The target was bacteriohemerythrin from Rhodobium.

Target sequence: MIAKPPSSMAGSIAISTGDAIIDADHAAFEVLIDEASTADDARLGTALARLRRHLVEHFEQEDVMMAETAFPAAVFHRGDHDKVLDRIDAAIADNAMGNRRAVRAFLEDELPVWFVGHVATLDAVTVHWARTGLLGF

Starting antibody Fv, numbered sequentially along each chain: VH: EVKLLESGGGLVQPGGSQKLSCAASGFNFNVHFMSWVRQAPGKGLEWIGEILASYSIINYTPSLKDKFIISRDNAKNTLYLQMSKVRSEDTALYYCARLQRGRLDYWGQGTTLTVSS VL: DIVMTQAAFSNPVTLGTSASISCRSSKSLVSINGVTALYWYLQKPGQSPQLLIYQLSNRYSGVPDRFSSSGSGTDFTLRISRVEAEDVGVYYCAQNFDKTITFGGGTKLEIK

Co-folded model of the target and the binder:
């Protein structure tokens, strides 16, 4: 599922934006996912809270950028943010009830796939718009 | 009101190093691309590069990529241009400018770097 | 990589008449969505550059309607009707198609 955008990050729209965003966000986010995925049951709640806080802080910066640039698809981008926060909140609730199998499946299977897709598509288009005033490809 | 003020110019020796600053105010600095543009005496405008700190994106004019380092301090709303091993051809007026949706819409007054001859 | 080419001088113009400034790019500036990434800047004597036109033909806020711009994917013209004394300066075309910006060499507008 991890397809790098075909070309554009270092010197073009999709490759430069996608590569830069993917590298920075992937490194930070991958560390937090790995910490949560390998946490024992006693530490799992704390690891989920760190994930949530990281995402909220990141999404707040993106919301400001989308507003400042009048990004035409801002509602759609924020909607994808809302979906993953709902899922993390559900995982936090499942952990509190002892449903840890569901939490670990979320962390191992669902969240990494969501993150790669979100960065490669919505974040890349948002940054391209902010830079060029051009939508899409 | 958007304001950009460059500083750090002056006289430098060939082979020396210099760091220029641009103080920004009146807009959300953290989420805008910022650019450096220079203009040698009697010459046209030359785009050096840009930075967007919130995504760690830095782009340069390819021929200038090894000469300059663009950085920023978002807590201080300050953009930087570091140059090393300066040469007489680096004598120029250096502008910072805000990039928004393809537009360099606000420019500072510029700061002059003079490399002694 | 995209080279922008302008003549260094326009023909001097009489106040109140029209002027045209040409610009050529080495590559088409038309994006996949049909938007042309061509920009015009004016640098008046002793001043910083200021944006005039964005994306081929849109006037930036506060730019008088006597400025207009048109073109194809590689050949562009800025037109100034009823030239005024305050229009004196150097006009730069620029591209911002992808991850770099390149300026033309600038065209100086002179009044007779």
């Amino acid at each position: 599922m991890i397809a790098k955008p075909p070309s554009s990050m270092a010197g073009s729209i999709a490759i430069s934006t996608g590569d830069a965003i993917i590298d920075a966000d992937h490194a930070a986010f991958e560390v937090l996912i790995d910490e949560a995925s390998t946490a024992d049951d006693a530490r799992l709640g704390t690891a989920l809270a760190r994930l949530r806080r990281h995402l909220v802080e990141h999404f707040e910066q993106e919301d400001v950028m989308m507003a400042e640039t009048a990004f035409p698809a801002a509602v759609f981008h924020r909607g994808d943010h809302d979906k993953v926060l709902d899922r993390i909140d559900a995982a936090i609730a499942d952990n509190a009830m002892g449903n840890r199998r569901a939490v670990r499946a979320f962390l191992e299977d669902e969240l990494p796939v969501w993150f790669v897709g979100h960065v490669a598509t919505l974040d890349a288009v948002t940054v391209h718009w902010a830079r060029t005033g051009l939508l899409g490809f | 009101e958007v304001k950009l003020l460059e500083s750090g110019g002056g006289l430098v020796q060939p082979g020396g190093s210099q760091k220029l600053s641009c103080a920004a105010s009146g807009f959300n600095f953290n989420v805008h691309f910022m650019s450096w543009v220079r203009q040698a005496p009697g010459k046209g405008l030359e785009w050096i590069g840009e930075i967007l700190a919130s995504y760690s994106i830095i782009n340069y004019t390819p021929s200038l990529k090894d000469k300059f380092i663009i950085s920023r301090d978002n807590a201080k709303n300050t953009l930087y241009l570091q140059m090393s091993k300066v040469r007489s051809e680096d004598t120029a007026l250096y502008y910072c400018a805000r990039l928004q949706r393809g537009r360099l819409d606000y420019w500072g007054q510029g700061t002059t770097l003079t490399v002694s001859s | 990589d995209i080279v922008m080419t302008q003549a260094a001088f326009s023909n001097p113009v009489t106040l109140g008449t029209s002027a045209s400034i040409s610009c050529r790019s080495s590559k088409s500036l038309v994006s996949i969505n049909g938007v042309t990434a061509l920009y015009w800047y004016l640098q008046k004597p002793g001043q910083s550059p200021q944006l005039l036109i964005y994306q081929l033909s849109n006037r930036y806020s506060g730019v008088p309607d006597r400025f207009s711009s048109s073109g194809s994917g590689t050949d562009f013209t800025l037109r100034i009707s009823r030239v005024e004394a305050e229009d004196v300066g150097v006009y730069y075309c620029a591209q911002n198609f992808d991850k770099t910006i390149t300026f033309g060499g600038g065209t100086k507008l002179e009044i007779k």

All structures and binding outcomes described here came from computation, and none was measured.

Round 1 applied H:L99Y + L:T100S to the starting template, and predicted affinity was lower. (H: marks the heavy chain and L: the light chain; target residues have no prefix.) H:L99 in CDR-H3 had rested against R131, which L:T100 in CDR-L3 only grazed. The variant could not be placed reliably on the target, so its contacts were unknown, but a tyrosine ring may have crowded the arginine. The template, meaning the best design so far, was kept.

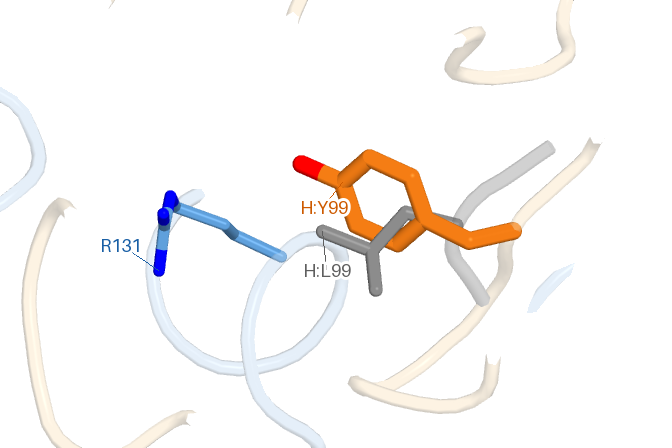
H:L99Y is shown with target R131, with the old side chain gray, the new one orange and the target blue. In every panel, a dashed line is a polar contact in that particular model; a bond that most other predictions lack is treated as absent in the text.

In round 2, H:R101Y + L:Q55S was computed to be strongly unfavorable. H:R101 in CDR-H3 had lain against T69, W129 and G133, hydrogen bonding to the T69 backbone and, through its own backbone, to that of A130. L:Q55 in CDR-L2 had bonded to the G133 backbone. No dependable pose emerged. Plausibly, a rigid tyrosine could not follow the arginine's path, and serine was too short to replace glutamine.

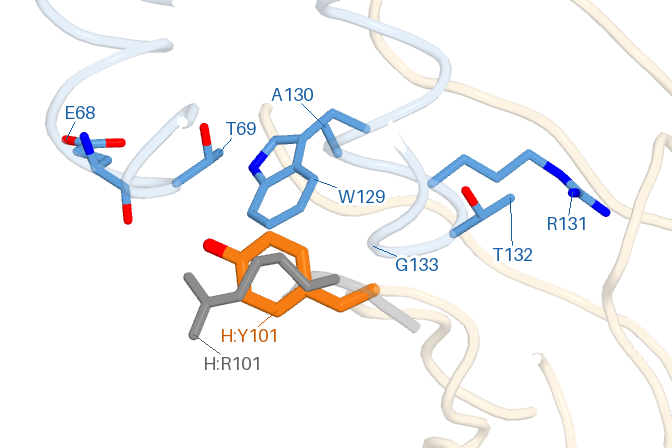
H:R101Y is shown with target T69, W129, A130 and G133.

Round 3 tried H:E50Y + L:D98K, and predicted affinity was much lower. H:E50 in CDR-H2 had formed a salt bridge with R131, while L:D98 in CDR-L3 had bonded to the same residue through its backbone. The new geometry was uncertain, but the edits removed negative charges and added a positive one, probably making the site less hospitable to arginine.

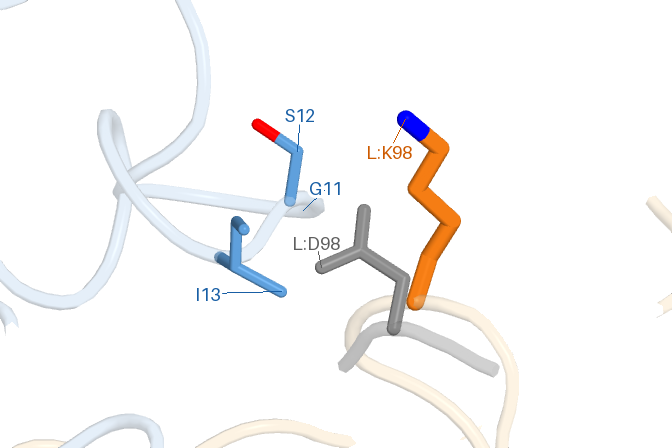
L:D98K is overlaid on the template's pose, with target G11, S12 and I13.

The round 4 pair, H:L52Y + H:I57W, was computed to be unfavorable. In CDR-H2, H:L52 had packed against M65 and H:I57 had brushed V127, both nonpolar residues on target helices. Larger aromatic rings may not have fitted this patch, although no trustworthy pose was available to show a clash.

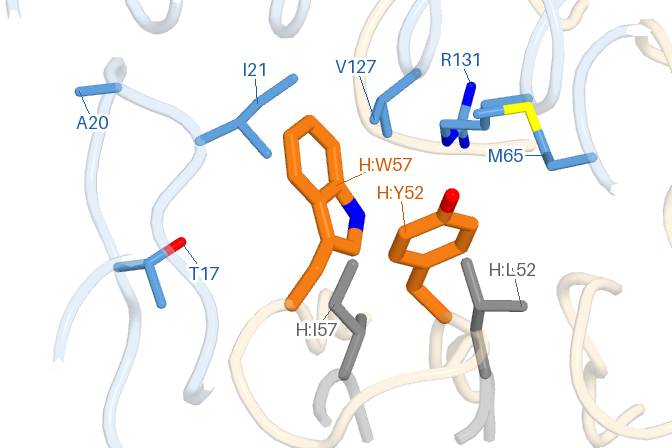
H:L52Y + H:I57W is shown with target I21, M65, V127 and R131.

With H:R101H + L:N33L in round 5, predicted affinity was far lower. L:N33 in CDR-L1 had only skimmed L135 and G136, whereas H:R101 had reached across T69, W129 and G133. The variant's placement was unresolved. Histidine is shorter than arginine and usually neutral, so lost reach and hydrogen bonding offered a likely explanation, though the leucine could also have contributed.

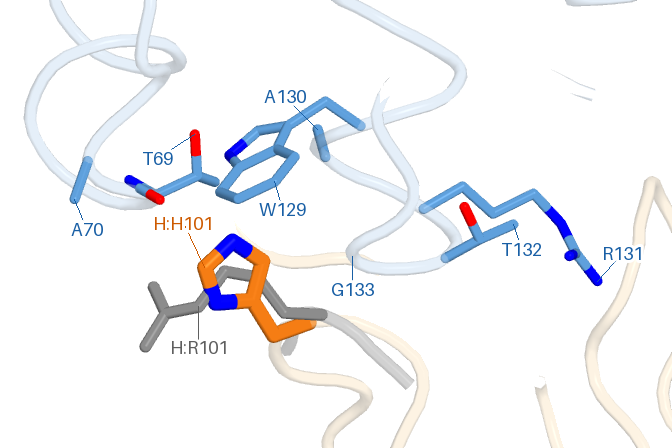
H:R101H is shown with target T69, W129, A130 and G133.

Round 6 introduced H:L99F + L:F97H, which gave lower predicted affinity. H:L99 had contacted R131, and L:F97 in CDR-L3 had lightly touched L134. The new contacts could not be established. The resemblance to round 1 suggested that an aromatic ring fitted poorly at H:99, though neither round tested it alone.

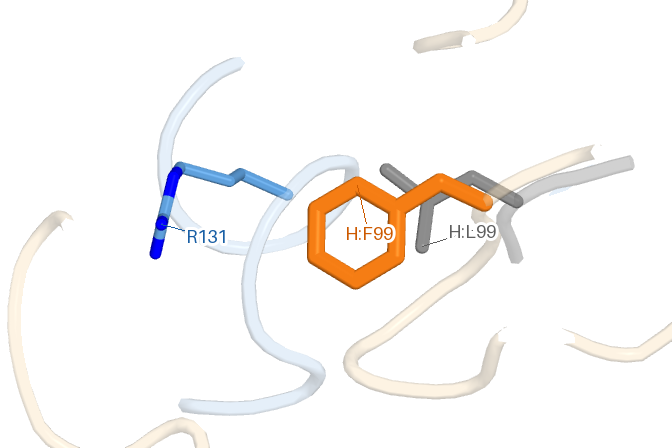
H:L99F is shown with target R131.

In round 7, L:D98G + L:T100I left predicted affinity about the same, and the template was retained. L:G98 preserved the backbone hydrogen bond to R131, and L:I100 grazed that arginine as threonine had. Elsewhere, H:I57 gained packing against I21 and L:F97 against F137, without evident benefit. The aspartate side chain appeared dispensable here, as is reasonable for a bond made by the main chain.

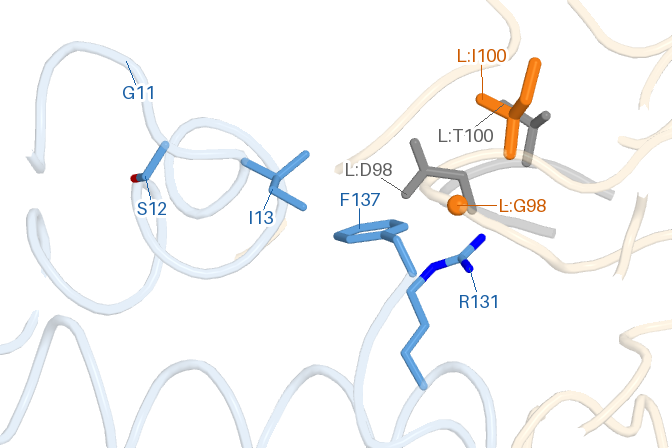
L:D98G + L:T100I is shown with target G11, S12, I13, R131 and F137.

Round 8 combined L:N33R + L:N96W and was computed to be highly unfavorable. L:N96 in CDR-L3 had hydrogen bonded to R131, and L:N33 had sat at the edge of L135 and G136. No reliable complex was obtained. Tryptophan may have taken space needed by R131, while a long, positive side chain at L:33 may have suited the target's terminal loop poorly.

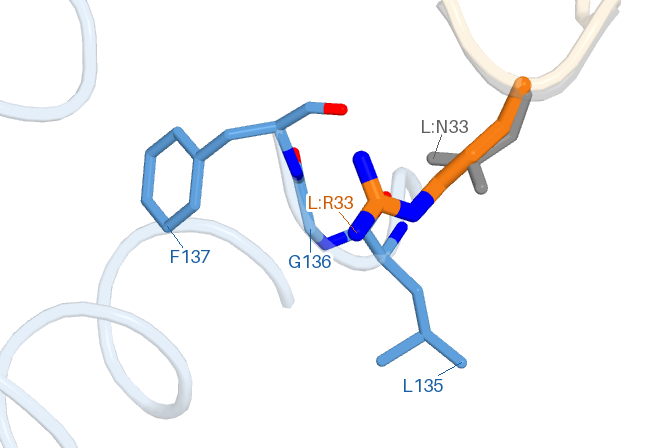
L:N33R is overlaid on the template's pose, with target L135, G136 and F137.

For H:E50Y + H:R101S in round 9, predicted affinity was much lower, leaving the starting design as the template. The edits removed both the salt bridge partner of R131 and the long side chain spanning T69, W129 and G133. The pose was uncertain, but tyrosine could hardly supply the lost charge, or serine the lost reach.

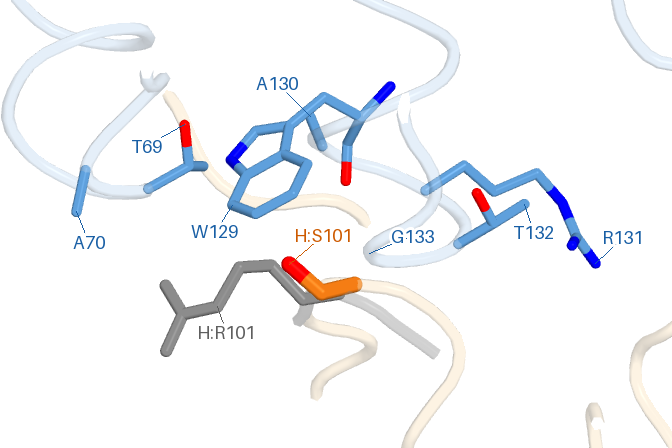
H:R101S is overlaid on the template's pose, with target T69, W129, A130 and G133.

Round 10 tried H:N28K + L:N33D, and predicted affinity was higher. In CDR-H1, H:N28 had leaned on V64, whereas H:K28 lay against E68 and formed a salt bridge with it. L:D33 turned a glancing contact with L135 and G136 into a hydrogen bond to the L135 backbone. Lysine complements an acidic surface and aspartate readily accepts backbone hydrogen bonds, so either could have helped. Both edits entered the template.

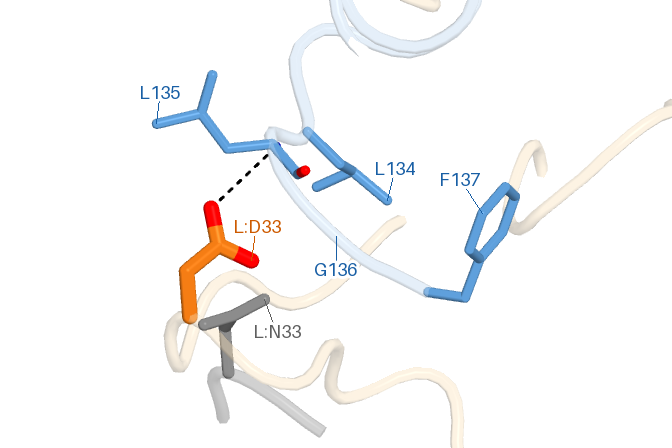
L:N33D is shown with target L134, L135, G136 and F137.

In round 11, H:F33G + H:S56R was computed to be very unfavorable against the new template. H:F33 in CDR-H1 had covered A130 and R131, and H:S56 in CDR-H2 had met I21. The variant had no dependable pose. Glycine removed the ring's packing surface and may have loosened the loop, while arginine brought bulk and charge toward a nonpolar residue.

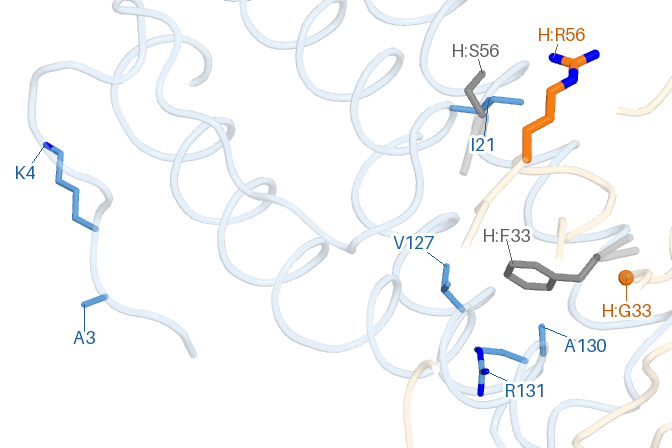
H:F33G + H:S56R is shown with target I21, V127, A130 and R131.

Round 12 made H:L99V + H:G102A in CDR-H3, and predicted affinity was far lower. In this template H:L99 only grazed R131, but H:G102 bonded to it backbone to backbone. The new arrangement was unresolved. Even an added methyl group might have obstructed that close approach or altered the loop's shape, although valine's branching near the backbone could also have mattered.

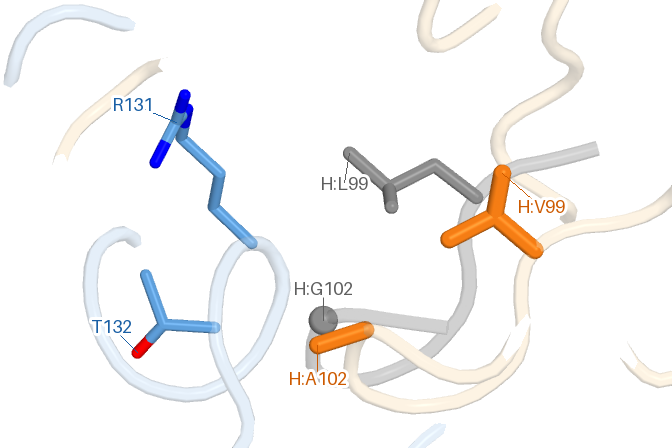
H:L99V + H:G102A is shown with target R131 and T132.

The edits of round 13, H:H32Y + L:N96T, were computed to be favorable, and both were carried forward. In CDR-H1, H:Y32 kept the histidine's packing against E68 and added a hydrogen bond to it. L:T96 gave up the asparagine's hydrogen bonding to R131 and only brushed R131 and T132. H:L99 regained packing against R131, while H:I57 lost its packing against V127. Pairing a tyrosine hydroxyl with a carboxylate plausibly helped, but the edits were not separated. Hydrogen bonding from L:96 was evidently not essential, suggesting that bulk was the likelier problem with tryptophan there.

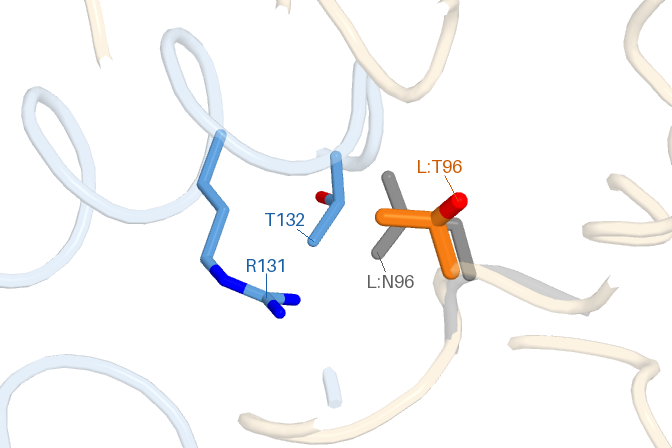
L:N96T is shown with target R131 and T132.

After L:I32M + L:F97H in round 14, predicted affinity was essentially unchanged, and neither edit was adopted. In CDR-L1, L:I32 had rested on G136, and methionine rested on F137 instead. L:H97 had no consistent contact where phenylalanine had skimmed T132 and L134. Trading such peripheral contacts seemed to matter little, which also pointed toward H:L99F as the costlier edit in round 6.

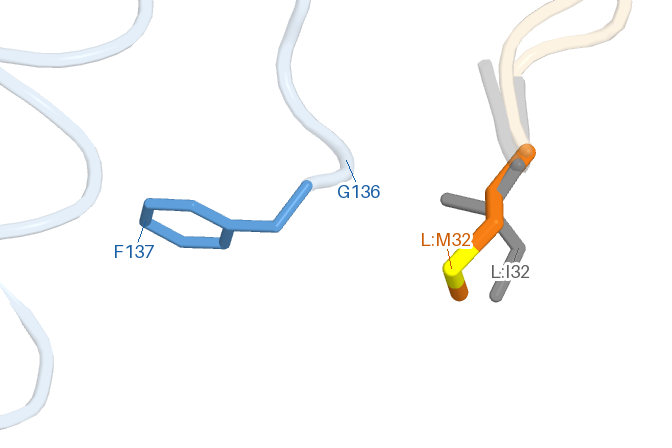
L:I32M is shown with target G136 and F137.

Round 15 applied H:Q100I + L:F97L, giving higher predicted affinity and a new template. In CDR-H3, H:Q100 had hydrogen bonded to the E68 backbone, whereas H:I100 packed against T69. L:L97 kept only a faint contact with L134. Elsewhere, H:I57 returned to V127 and L:D33 settled against L134, while H:L99 lost its packing against R131. Nonpolar contact with threonine may have been worth more than a hydrogen bond that competed with water, but the gain could not be assigned to either edit alone.

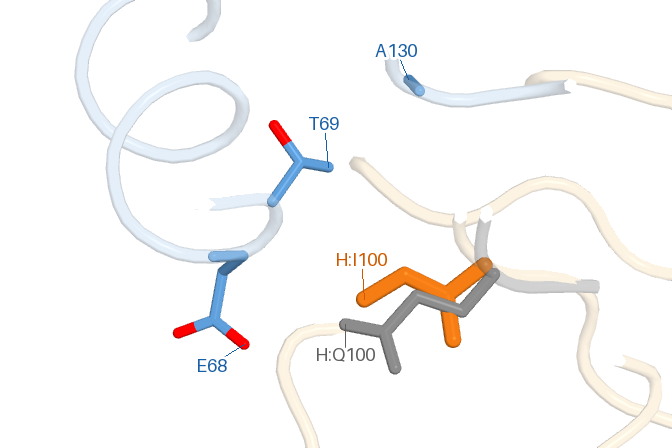
H:Q100I is shown with target E68, T69 and A130.

The best design overall carried H:N28K + H:H32Y + H:Q100I + L:N33D + L:N96T + L:F97L. Its predicted affinity was much higher than that of the start, and its interface was modelled with moderate confidence.

Final sequence: VH: EVKLLESGGGLVQPGGSQKLSCAASGFKFNVYFMSWVRQAPGKGLEWIGEILASYSIINYTPSLKDKFIISRDNAKNTLYLQMSKVRSEDTALYYCARLIRGRLDYWGQGTTLTVSS VL: DIVMTQAAFSNPVTLGTSASISCRSSKSLVSIDGVTALYWYLQKPGQSPQLLIYQLSNRYSGVPDRFSSSGSGTDFTLRISRVEAEDVGVYYCAQTLDKTITFGGGTKLEIK

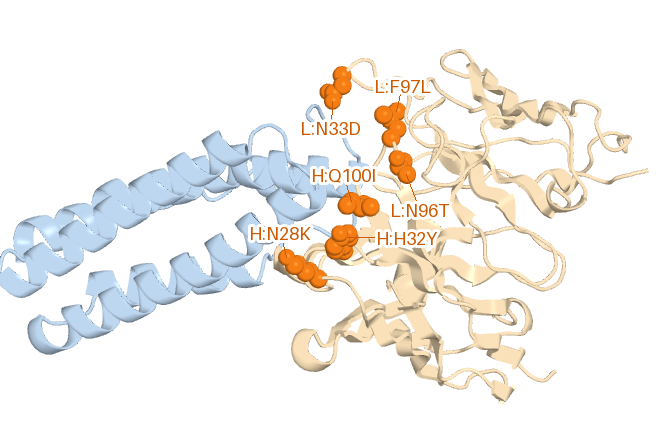
The whole final complex is shown with the target pale blue, the binder pale orange and the side chains that differ from the start as orange spheres.

The predictions favored a binder that surrounded R131 with an acid at H:50, an aromatic ring at H:33, and backbone hydrogen bonds from H:G102, L:98 and L:99. Beside these, they favored arginine at H:101, reaching T69, W129 and G133. H:V31, H:L52, H:Y55 and H:I57 covered the nonpolar patch of V64, M65 and V127.

The predicted gains came in pairs around this core. They involved lysine at H:28 and tyrosine at H:32 facing acidic E68, isoleucine at H:100 against T69, aspartate at L:33 bonding to the terminal loop's backbone, and threonine and leucine at L:96 and L:97. The edits to avoid, also judged only in pairs, were those that replaced H:E50, H:R101, H:F33 or H:G102, or put aromatic bulk at H:99, L:96, H:52 or H:57.